A binder for this polymerase nucleotidyl transferase domain-containing protein faces a chemically mixed surface. Near the C-terminus, a strand and its adjoining loop lie beside a helix, placing hydrophobic side chains among charges of both signs and exposed backbone groups. The problem is to cover the greasy parts without leaving buried polar atoms unpaired.

The target sequence is: MKNTLGKIIDYAARIADPEEIILFGSMSTGKANLFSDVDLLIVSDNPAIKKDVAARIRSFSRELSLKSDVLIYSRLEIESETQKPNSFIVAIIKSGKIVYKGY

The starting binder, a nanobody, is: QVQLVESGGGSVQAGGSLRLSCAASGSISSFLSIGWYRQAPGKQRELVAAIRASGRINYADFVKGRFTISRDNAKNTVYLQMNSLKPEDTAVYYCKAEVNIYGGVVEAKDYWGQGTQVTVSS

In silico complex, binder last:
Amino acid sequence: MKNTLGKIIDYAARIADPEEIILFGSMSTGKANLFSDVDLLIVSDNPAIKKDVAARIRSFSRELSLKSDVLIYSRLEIESETQKPNSFIVAIIKSGKIVYKGY
Amino acid sequence: QVQLVESGGGSVQAGGSLRLSCAASGSISSFLSIGWYRQAPGKQRELVAAIRASGRINYADFVKGRFTISRDNAKNTVYLQMNSLKPEDTAVYYCKAEVNIYGGVVEAKDYWGQGTQVTVSS
């Protein structure tokens, strides 16, 4: 049986159809995520999903009594982040946990 | 704990066909991926084909359209149809599942079957 986190991941996968979903923050490592219970990085090259999908996932999470933070980045945007010192997105890629594989 | 049981291996002449089956004890639609790897004597285990959670499929380059992976979610079974078999396809074929375990933290785990032998004679 899926717990609440699994339900949120399944919902996100259905509406975003992403390349990957990466979990970070407290439910990935247990450290230092002061603003939300569920933190997801959605990797998608589909520009149509950027704004609306994040809000829908946050609303679904709230209905399940969990706060969430949802980031949506394309592969090109992630590559741009690798050129920056101390990129938060690069840290998520390195230390986060892949929880959905589309591509 | 996921259990994977392969069947369908055996011996065939070059040019022949075999169909491998992998029955899973869990719901395969919920896995990160499920698929087939093979290991020939003296070689490293290598990907043959896998189905991702989205339903998308990856094939190794050496497959070249000869093999087809499919799944039946109702039976929790994945198949590998192998056509136009060559002696170099001789190997032990393993089913592999990648599965998230949801607890206080999320852990991804790999599960392997025991393997099934495929032998292709000239």

The structures here are predictions, and every verdict on binding is computed from them rather than measured. Numbering runs sequentially along each chain, not by an antibody scheme. All swaps are in the binder, and each mutant is compared with the reference, the best design so far.

## Mutant 1

Changing leucine 32 to serine in CDR1 and arginine 56 to tyrosine in CDR2 lowers the ranking. In the reference, Leu32 rests against target Val99, Tyr100 and Lys101, while Arg56 forms a salt bridge with target Asp17 and leans on Tyr103. The mutant has no reliable docking geometry, perhaps because it gives up hydrophobic surface and a charge pair together.

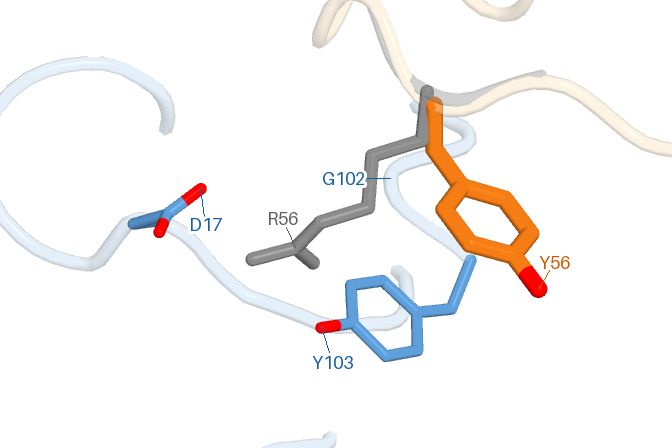
Arginine 56 to tyrosine, overlaid on the reference pose near target Asp17 and Tyr103, with the old side chain gray, the new one orange and target residues blue. Only one of the repeated predictions is pictured each time, with dashes for its possible hydrogen bonds; the text follows the consensus of the predictions, so the two can differ.

## Mutant 2

Asparagine 100 to serine and lysine 109 to tyrosine, both in CDR3, are together expected to hurt. Asn100 hydrogen-bonds to the backbone of target Val99, whereas Lys109 has no consistent partner. Serine may be too short to reach, but the mutant's placement is too uncertain to tell.

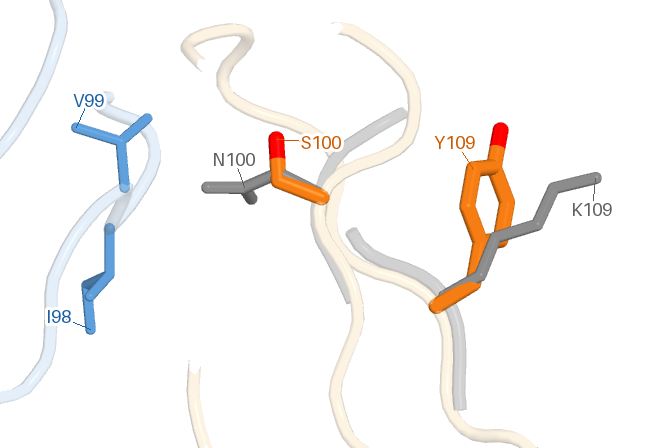
Asparagine 100 to serine and lysine 109 to tyrosine, overlaid on the reference pose beside target Ile98 and Val99.

## Mutant 3

With leucine 32 to methionine and glutamate 107 to aspartate, the design ranks lower. Methionine keeps the hydrophobic character that Leu32 presents to the target strand, and Glu107 in CDR3 has no lasting contact to lose. Even so, no convincing complex emerges, which the contacts do not explain.

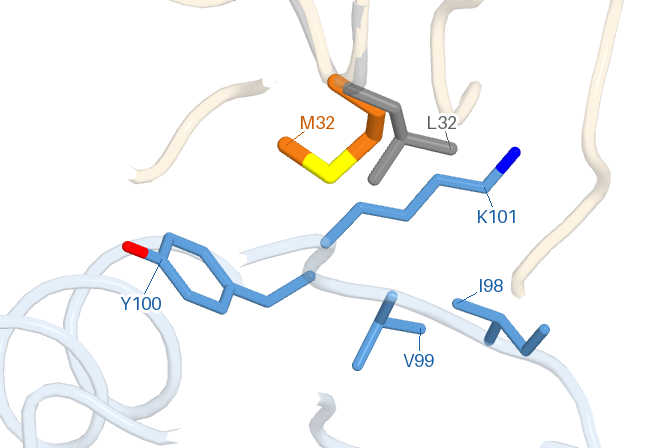
Leucine 32 to methionine, overlaid on the reference pose at target Val99, Tyr100 and Lys101.

## Mutant 4

Serine 30 to aspartate, leucine 32 to tyrosine and serine 54 to arginine give a lower-ranked mutant. Ser30 in CDR1 only grazes target Lys2, but Ser54 in CDR2 hydrogen-bonds to the backbone of target Gly102. Larger side chains at 32 and 54 could crowd the strand and loop, though the model settles on no clear pose.

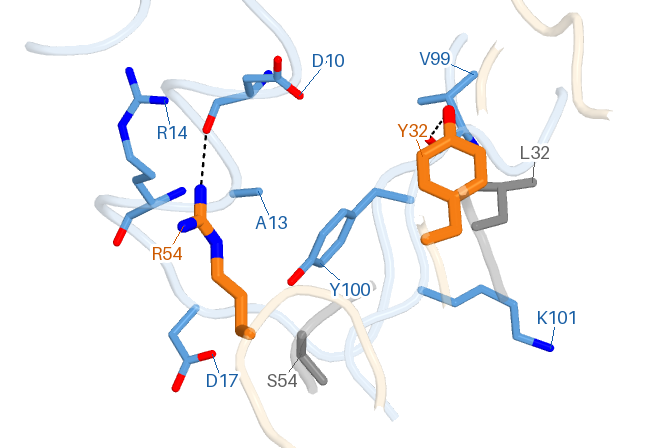
Serine 54 to arginine and leucine 32 to tyrosine, with target Arg14, Asp17, Val99 and Tyr100.

## Mutant 5

The swaps arginine 52 to tyrosine, arginine 56 to tyrosine and asparagine 100 to tryptophan are expected to hurt. Arg52 in CDR2 lies along target Lys101, Gly102 and Tyr103, close to the lysine's like charge. Removing that repulsion seems attractive, but the side chains that pair with target Asp17 and Val99 go too, and docking becomes uncertain.

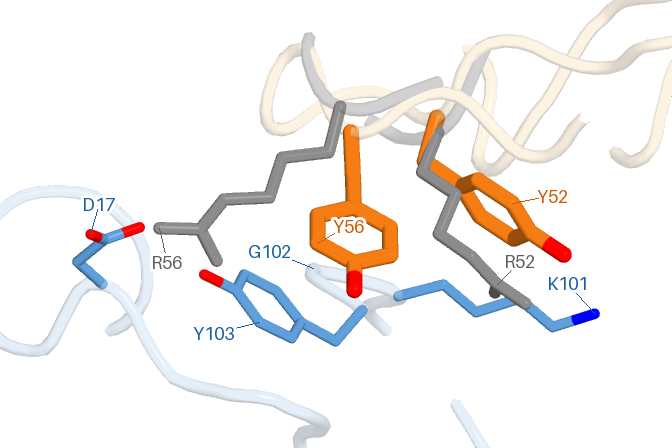
Arginines 52 and 56 to tyrosine, overlaid on the reference pose near target Asp17, Lys101 and Tyr103.

## Mutant 6

Alanine 53 to glycine plus arginine 56 to proline ranks lower. Ala53 in CDR2 touches target Tyr100 and shares a backbone hydrogen bond with target Lys101. No dependable pose results: glycine loosens a backbone and proline constrains it, so the loop may change shape as well as lose its salt bridge.

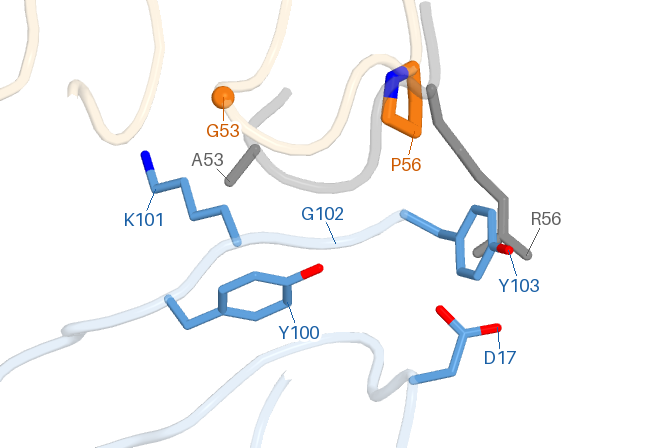
Arginine 56 to proline and alanine 53 to glycine, with target Asp17, Tyr100 and Lys101.

## Mutant 7

Swapping serine 54 to threonine and valine 105 to isoleucine drops the design below the reference. Threonine retains the hydroxyl that Ser54 offers target Gly102, and Val105 in CDR3 merely brushes target Met27 to Thr29 and Lys97. The old contacts give no clear reason why two extra carbons leave the pose unresolved.

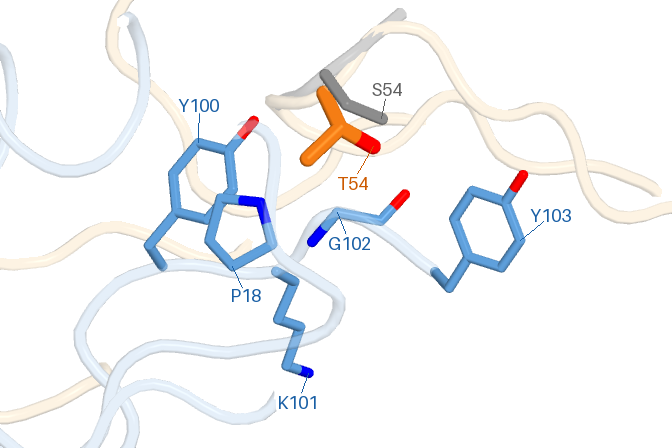
Serine 54 to threonine, overlaid on the reference pose near target Lys101 and Gly102.

## Mutant 8

Arginine 52 to glutamate with valine 105 to methionine is expected to hurt. In principle, glutamate turns the repulsion from target Lys101 into attraction. Yet the mutant cannot be placed with confidence, so Arg52's packing may outweigh that repulsion, or the longer methionine may fit poorly.

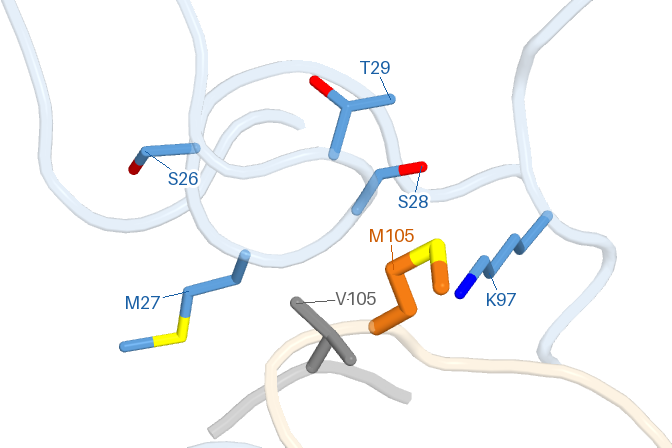
Valine 105 to methionine, overlaid on the reference pose near target Met27, Thr29 and Lys97.

## Mutant 9

The ranking falls with serine 30 to lysine, serine 54 to arginine and arginine 56 to isoleucine. The mutant lacks a trustworthy pose, suggesting that a new arginine at 54 cannot simply take over the bridge from Arg56 to target Asp17. Lys30 may also repel target Lys2. The starting design remains the reference.

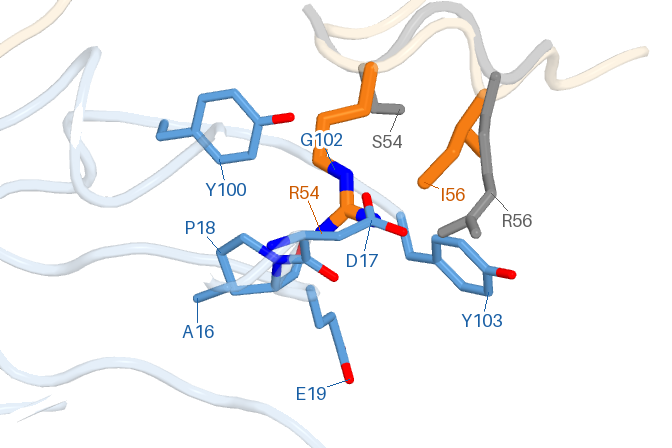
Serine 54 to arginine and arginine 56 to isoleucine, overlaid on the reference pose near target Asp17 and Tyr103.

## Mutant 10

With alanine 53 to isoleucine and alanine 108 to leucine, the design ranks far higher. The binder shifts: position 53 leaves target Tyr100 and Lys101 to pack against Asp10, Ala13 and Arg14 on the helix. Position 108 in CDR3, previously without a steady partner, now covers target Ile98, Val99 and Tyr100.

Binder Ser33 and framework Leu47 pick up target Tyr103, while Leu32 lets go of target Val99 and Ser54 of target Gly102. Burying hydrophobic surface on both helix and strand plausibly explains the gain, though neither swap is tested alone. Both carry forward in the new reference.

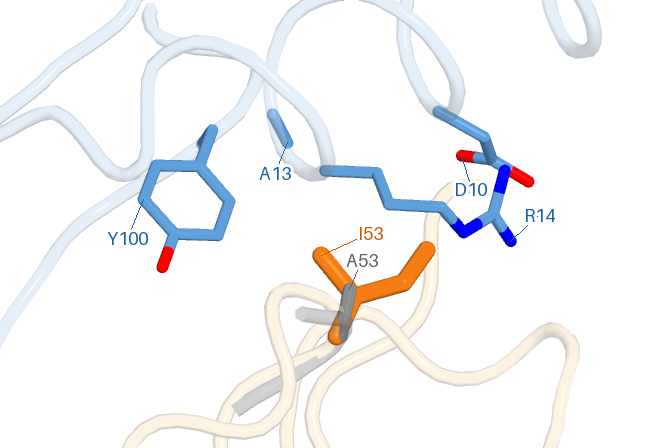
Alanine 53 to isoleucine, with the old binder overlaid on the new pose, among target Asp10, Ala13, Arg14 and Tyr100.

## Mutant 11

Serine 30 to asparagine and glutamate 98 to isoleucine are expected to help. Glu98 in CDR3, which bridged to target Lys101 at the start, hardly reaches it after the shift; isoleucine packs against that lysine and target Tyr103. Asn30 stays peripheral, adding a light touch on target Arg14.

Binder Ser29 gains a backbone hydrogen bond to that arginine, Arg52 bridges to target Glu19, and Ser33 trades target Tyr103 for the Gly102 backbone. The benefit may be spread across these changes, and this mutant becomes the reference.

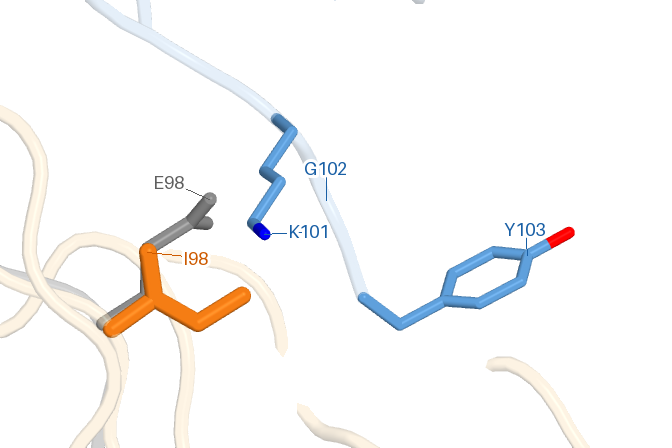
Glutamate 98 to isoleucine, with target Lys101, Gly102 and Tyr103.

## Mutant 12

Returning asparagine 30 to serine while changing leucine 108 to proline ranks lower. Ser30 keeps only a faint contact with target Arg14. Pro108 still meets target Ile98, Val99 and Lys101 but misses Tyr100, so its compact ring may cover the strand less well than leucine.

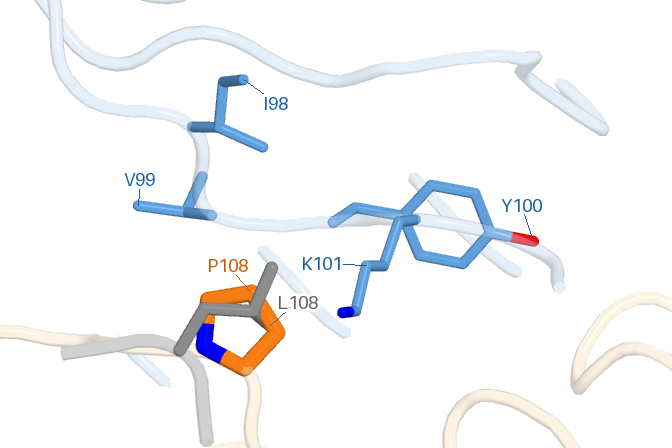
Leucine 108 to proline, with target Ile98, Val99, Tyr100 and Lys101.

## Mutant 13

Serine 33 to lysine in CDR1 and valine 106 to tryptophan in CDR3 rank far lower. Ser33 sits against target Gly102 and bonds to its backbone. Val106 nestles against target Leu5 and Val99, with a backbone hydrogen bond to Lys97. Both sites probably have little spare room, and with bulky replacements no credible pose remains.

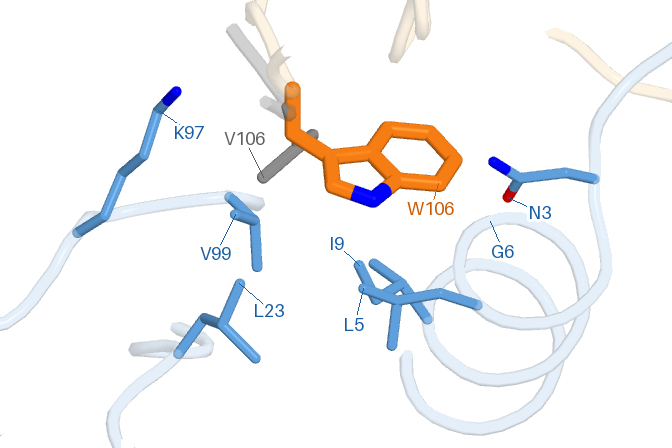
Valine 106 to tryptophan, with target Leu5, Ile9, Lys97 and Val99.

## Mutant 14

The pair asparagine 30 to aspartate and tyrosine 102 to glutamate is expected to hurt. Tyr102 in CDR3 lies on target Lys2, Asn3 and Gly6; glutamate gains a hydrogen bond to the Asn3 backbone but leaves Gly6. Asp30 loses touch with target Arg14, and binder Asn100 loses its bond to target Val99. A flat ring may suit this helix face better than a carboxylate.

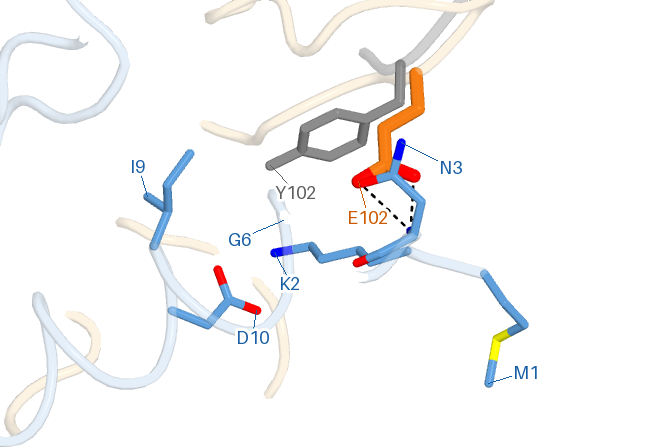
Tyrosine 102 to glutamate, with target Lys2, Asn3 and Gly6.

## Mutant 15

After asparagine 100 to isoleucine and valine 105 to glutamine, the ranking falls sharply. Ile100 packs on target Ile9 but cannot replace the amide's hydrogen bond to the Val99 backbone. Gln105 gains a bond to target Lys97, while Ile53 slips off target Asp10. Leaving the strand's backbone unpaired may cost more than the new contacts return.

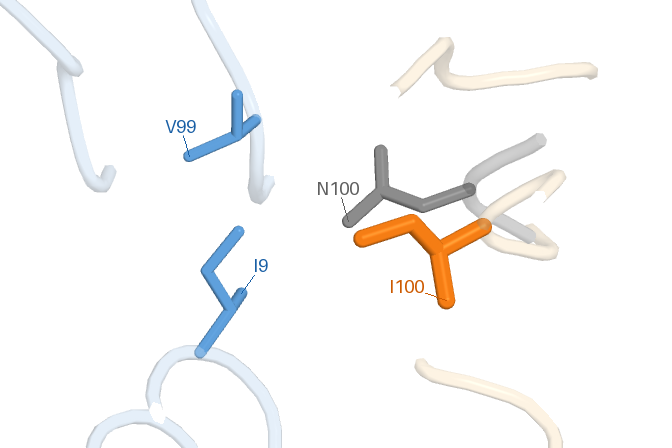
Asparagine 100 to isoleucine, with target Ile9 and Val99.

## Mutant 16

Leucine 32 to asparagine, isoleucine 98 to glutamate and glycine 104 to proline lift the design above the reference. Asn32 keeps leucine's contact with target Tyr100 and adds a hydrogen bond to the Val99 backbone. The restored Glu98 gives up target Tyr103 but now bonds to the backbone of Lys101 and Gly102. Pro104 just skims target Gly30 and may stiffen CDR3.

Binder Asn30 also bonds to target Arg14 and Glu107 bridges to target Lys97, although Arg52 loses target Glu19. Better pairing of backbone groups is a plausible cause, and all three swaps enter the reference.

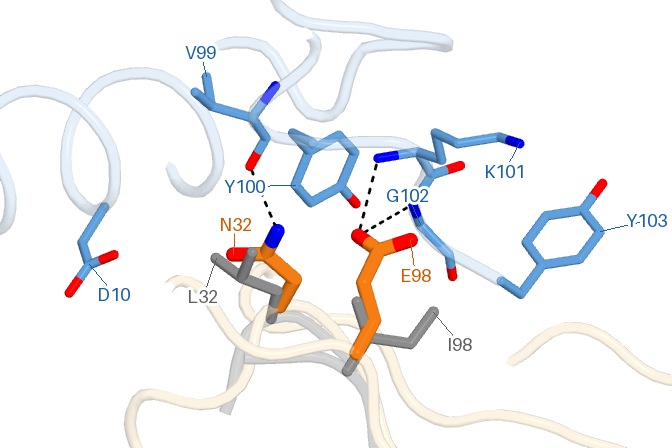
Isoleucine 98 to glutamate and leucine 32 to asparagine, with target Val99, Tyr100, Lys101 and Gly102.

## Mutant 17

Arginine 52 to tyrosine and serine 54 to glutamate are expected to hurt badly. By now Arg52 bridges to target Asp17, bonds to the Pro18 backbone and rests on Tyr103, while Ser54 also hydrogen-bonds to Asp17. Removing a positive charge and adding a negative one beside that aspartate likely explains why no well-defined complex is predicted.

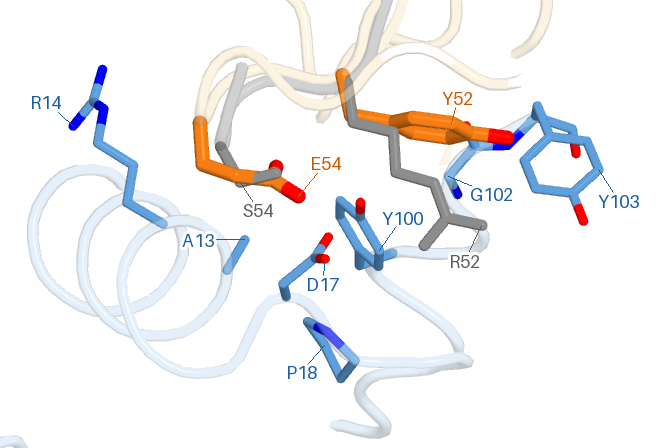
Arginine 52 to tyrosine and serine 54 to glutamate, overlaid on the reference pose near target Asp17, Pro18 and Tyr103.

## Mutant 18

Isoleucine 53 to valine with leucine 108 to histidine ranks far lower. Valine holds target Ala13 and Arg14 but falls short of Asp10. The more polar histidine leaves target Ile98 and Val99, touching only Tyr100 and Lys101. Binder Asn30 and Asn32 also lose their hydrogen bonds, suggesting that hydrophobic packing at 53 and 108 supports the surrounding polar contacts.

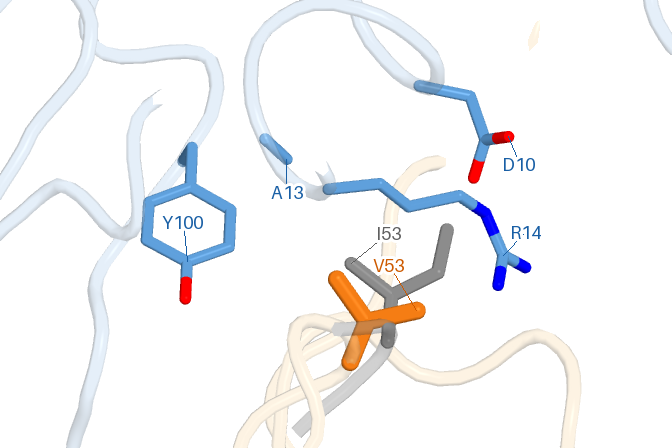
Isoleucine 53 to valine, with target Asp10, Ala13 and Arg14.

## The design and its target

Mutant 16 is the best overall, ranking far above the start with a confidently predicted interface. It differs from the starting binder by Asn30, Asn32, Ile53, Pro104 and Leu108.

Its sequence is: QVQLVESGGGSVQAGGSLRLSCAASGSISNFNSIGWYRQAPGKQRELVAAIRISGRINYADFVKGRFTISRDNAKNTVYLQMNSLKPEDTAVYYCKAEVNIYGPVVELKDYWGQGTQVTVSS

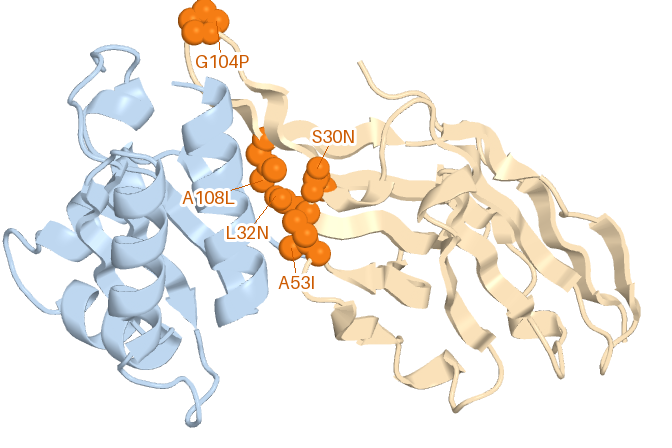
The whole final complex, with the target pale blue, the binder pale orange and side chains that differ from the start as orange spheres.

The predictions favor two aliphatic anchors: isoleucine at binder position 53 on the target helix around Ala13, and leucine at 108 over target Ile98 and Val99. Binder Val106 and Tyr102 extend the cover to target Val99 and the start of the helix. Around them, the models favor polar side chains that pair with target backbone: Asn32 and Asn100 with Val99, Ser33 with Gly102, and Glu98 with Lys101 and Gly102. Target Asp17 suits positive charges and hydrogen-bond donors, supplied by Arg52, Arg56 and Ser54, while binder Asn30 and Glu107 meet target Arg14 and Lys97.

Because swaps always come in groups, these preferences remain inferences. The predictions argue against smaller or more polar anchors, bulk at binder positions 33 and 106, negative charge beside target Asp17, and giving up Asn100's backbone hydrogen bond for extra hydrophobic contact.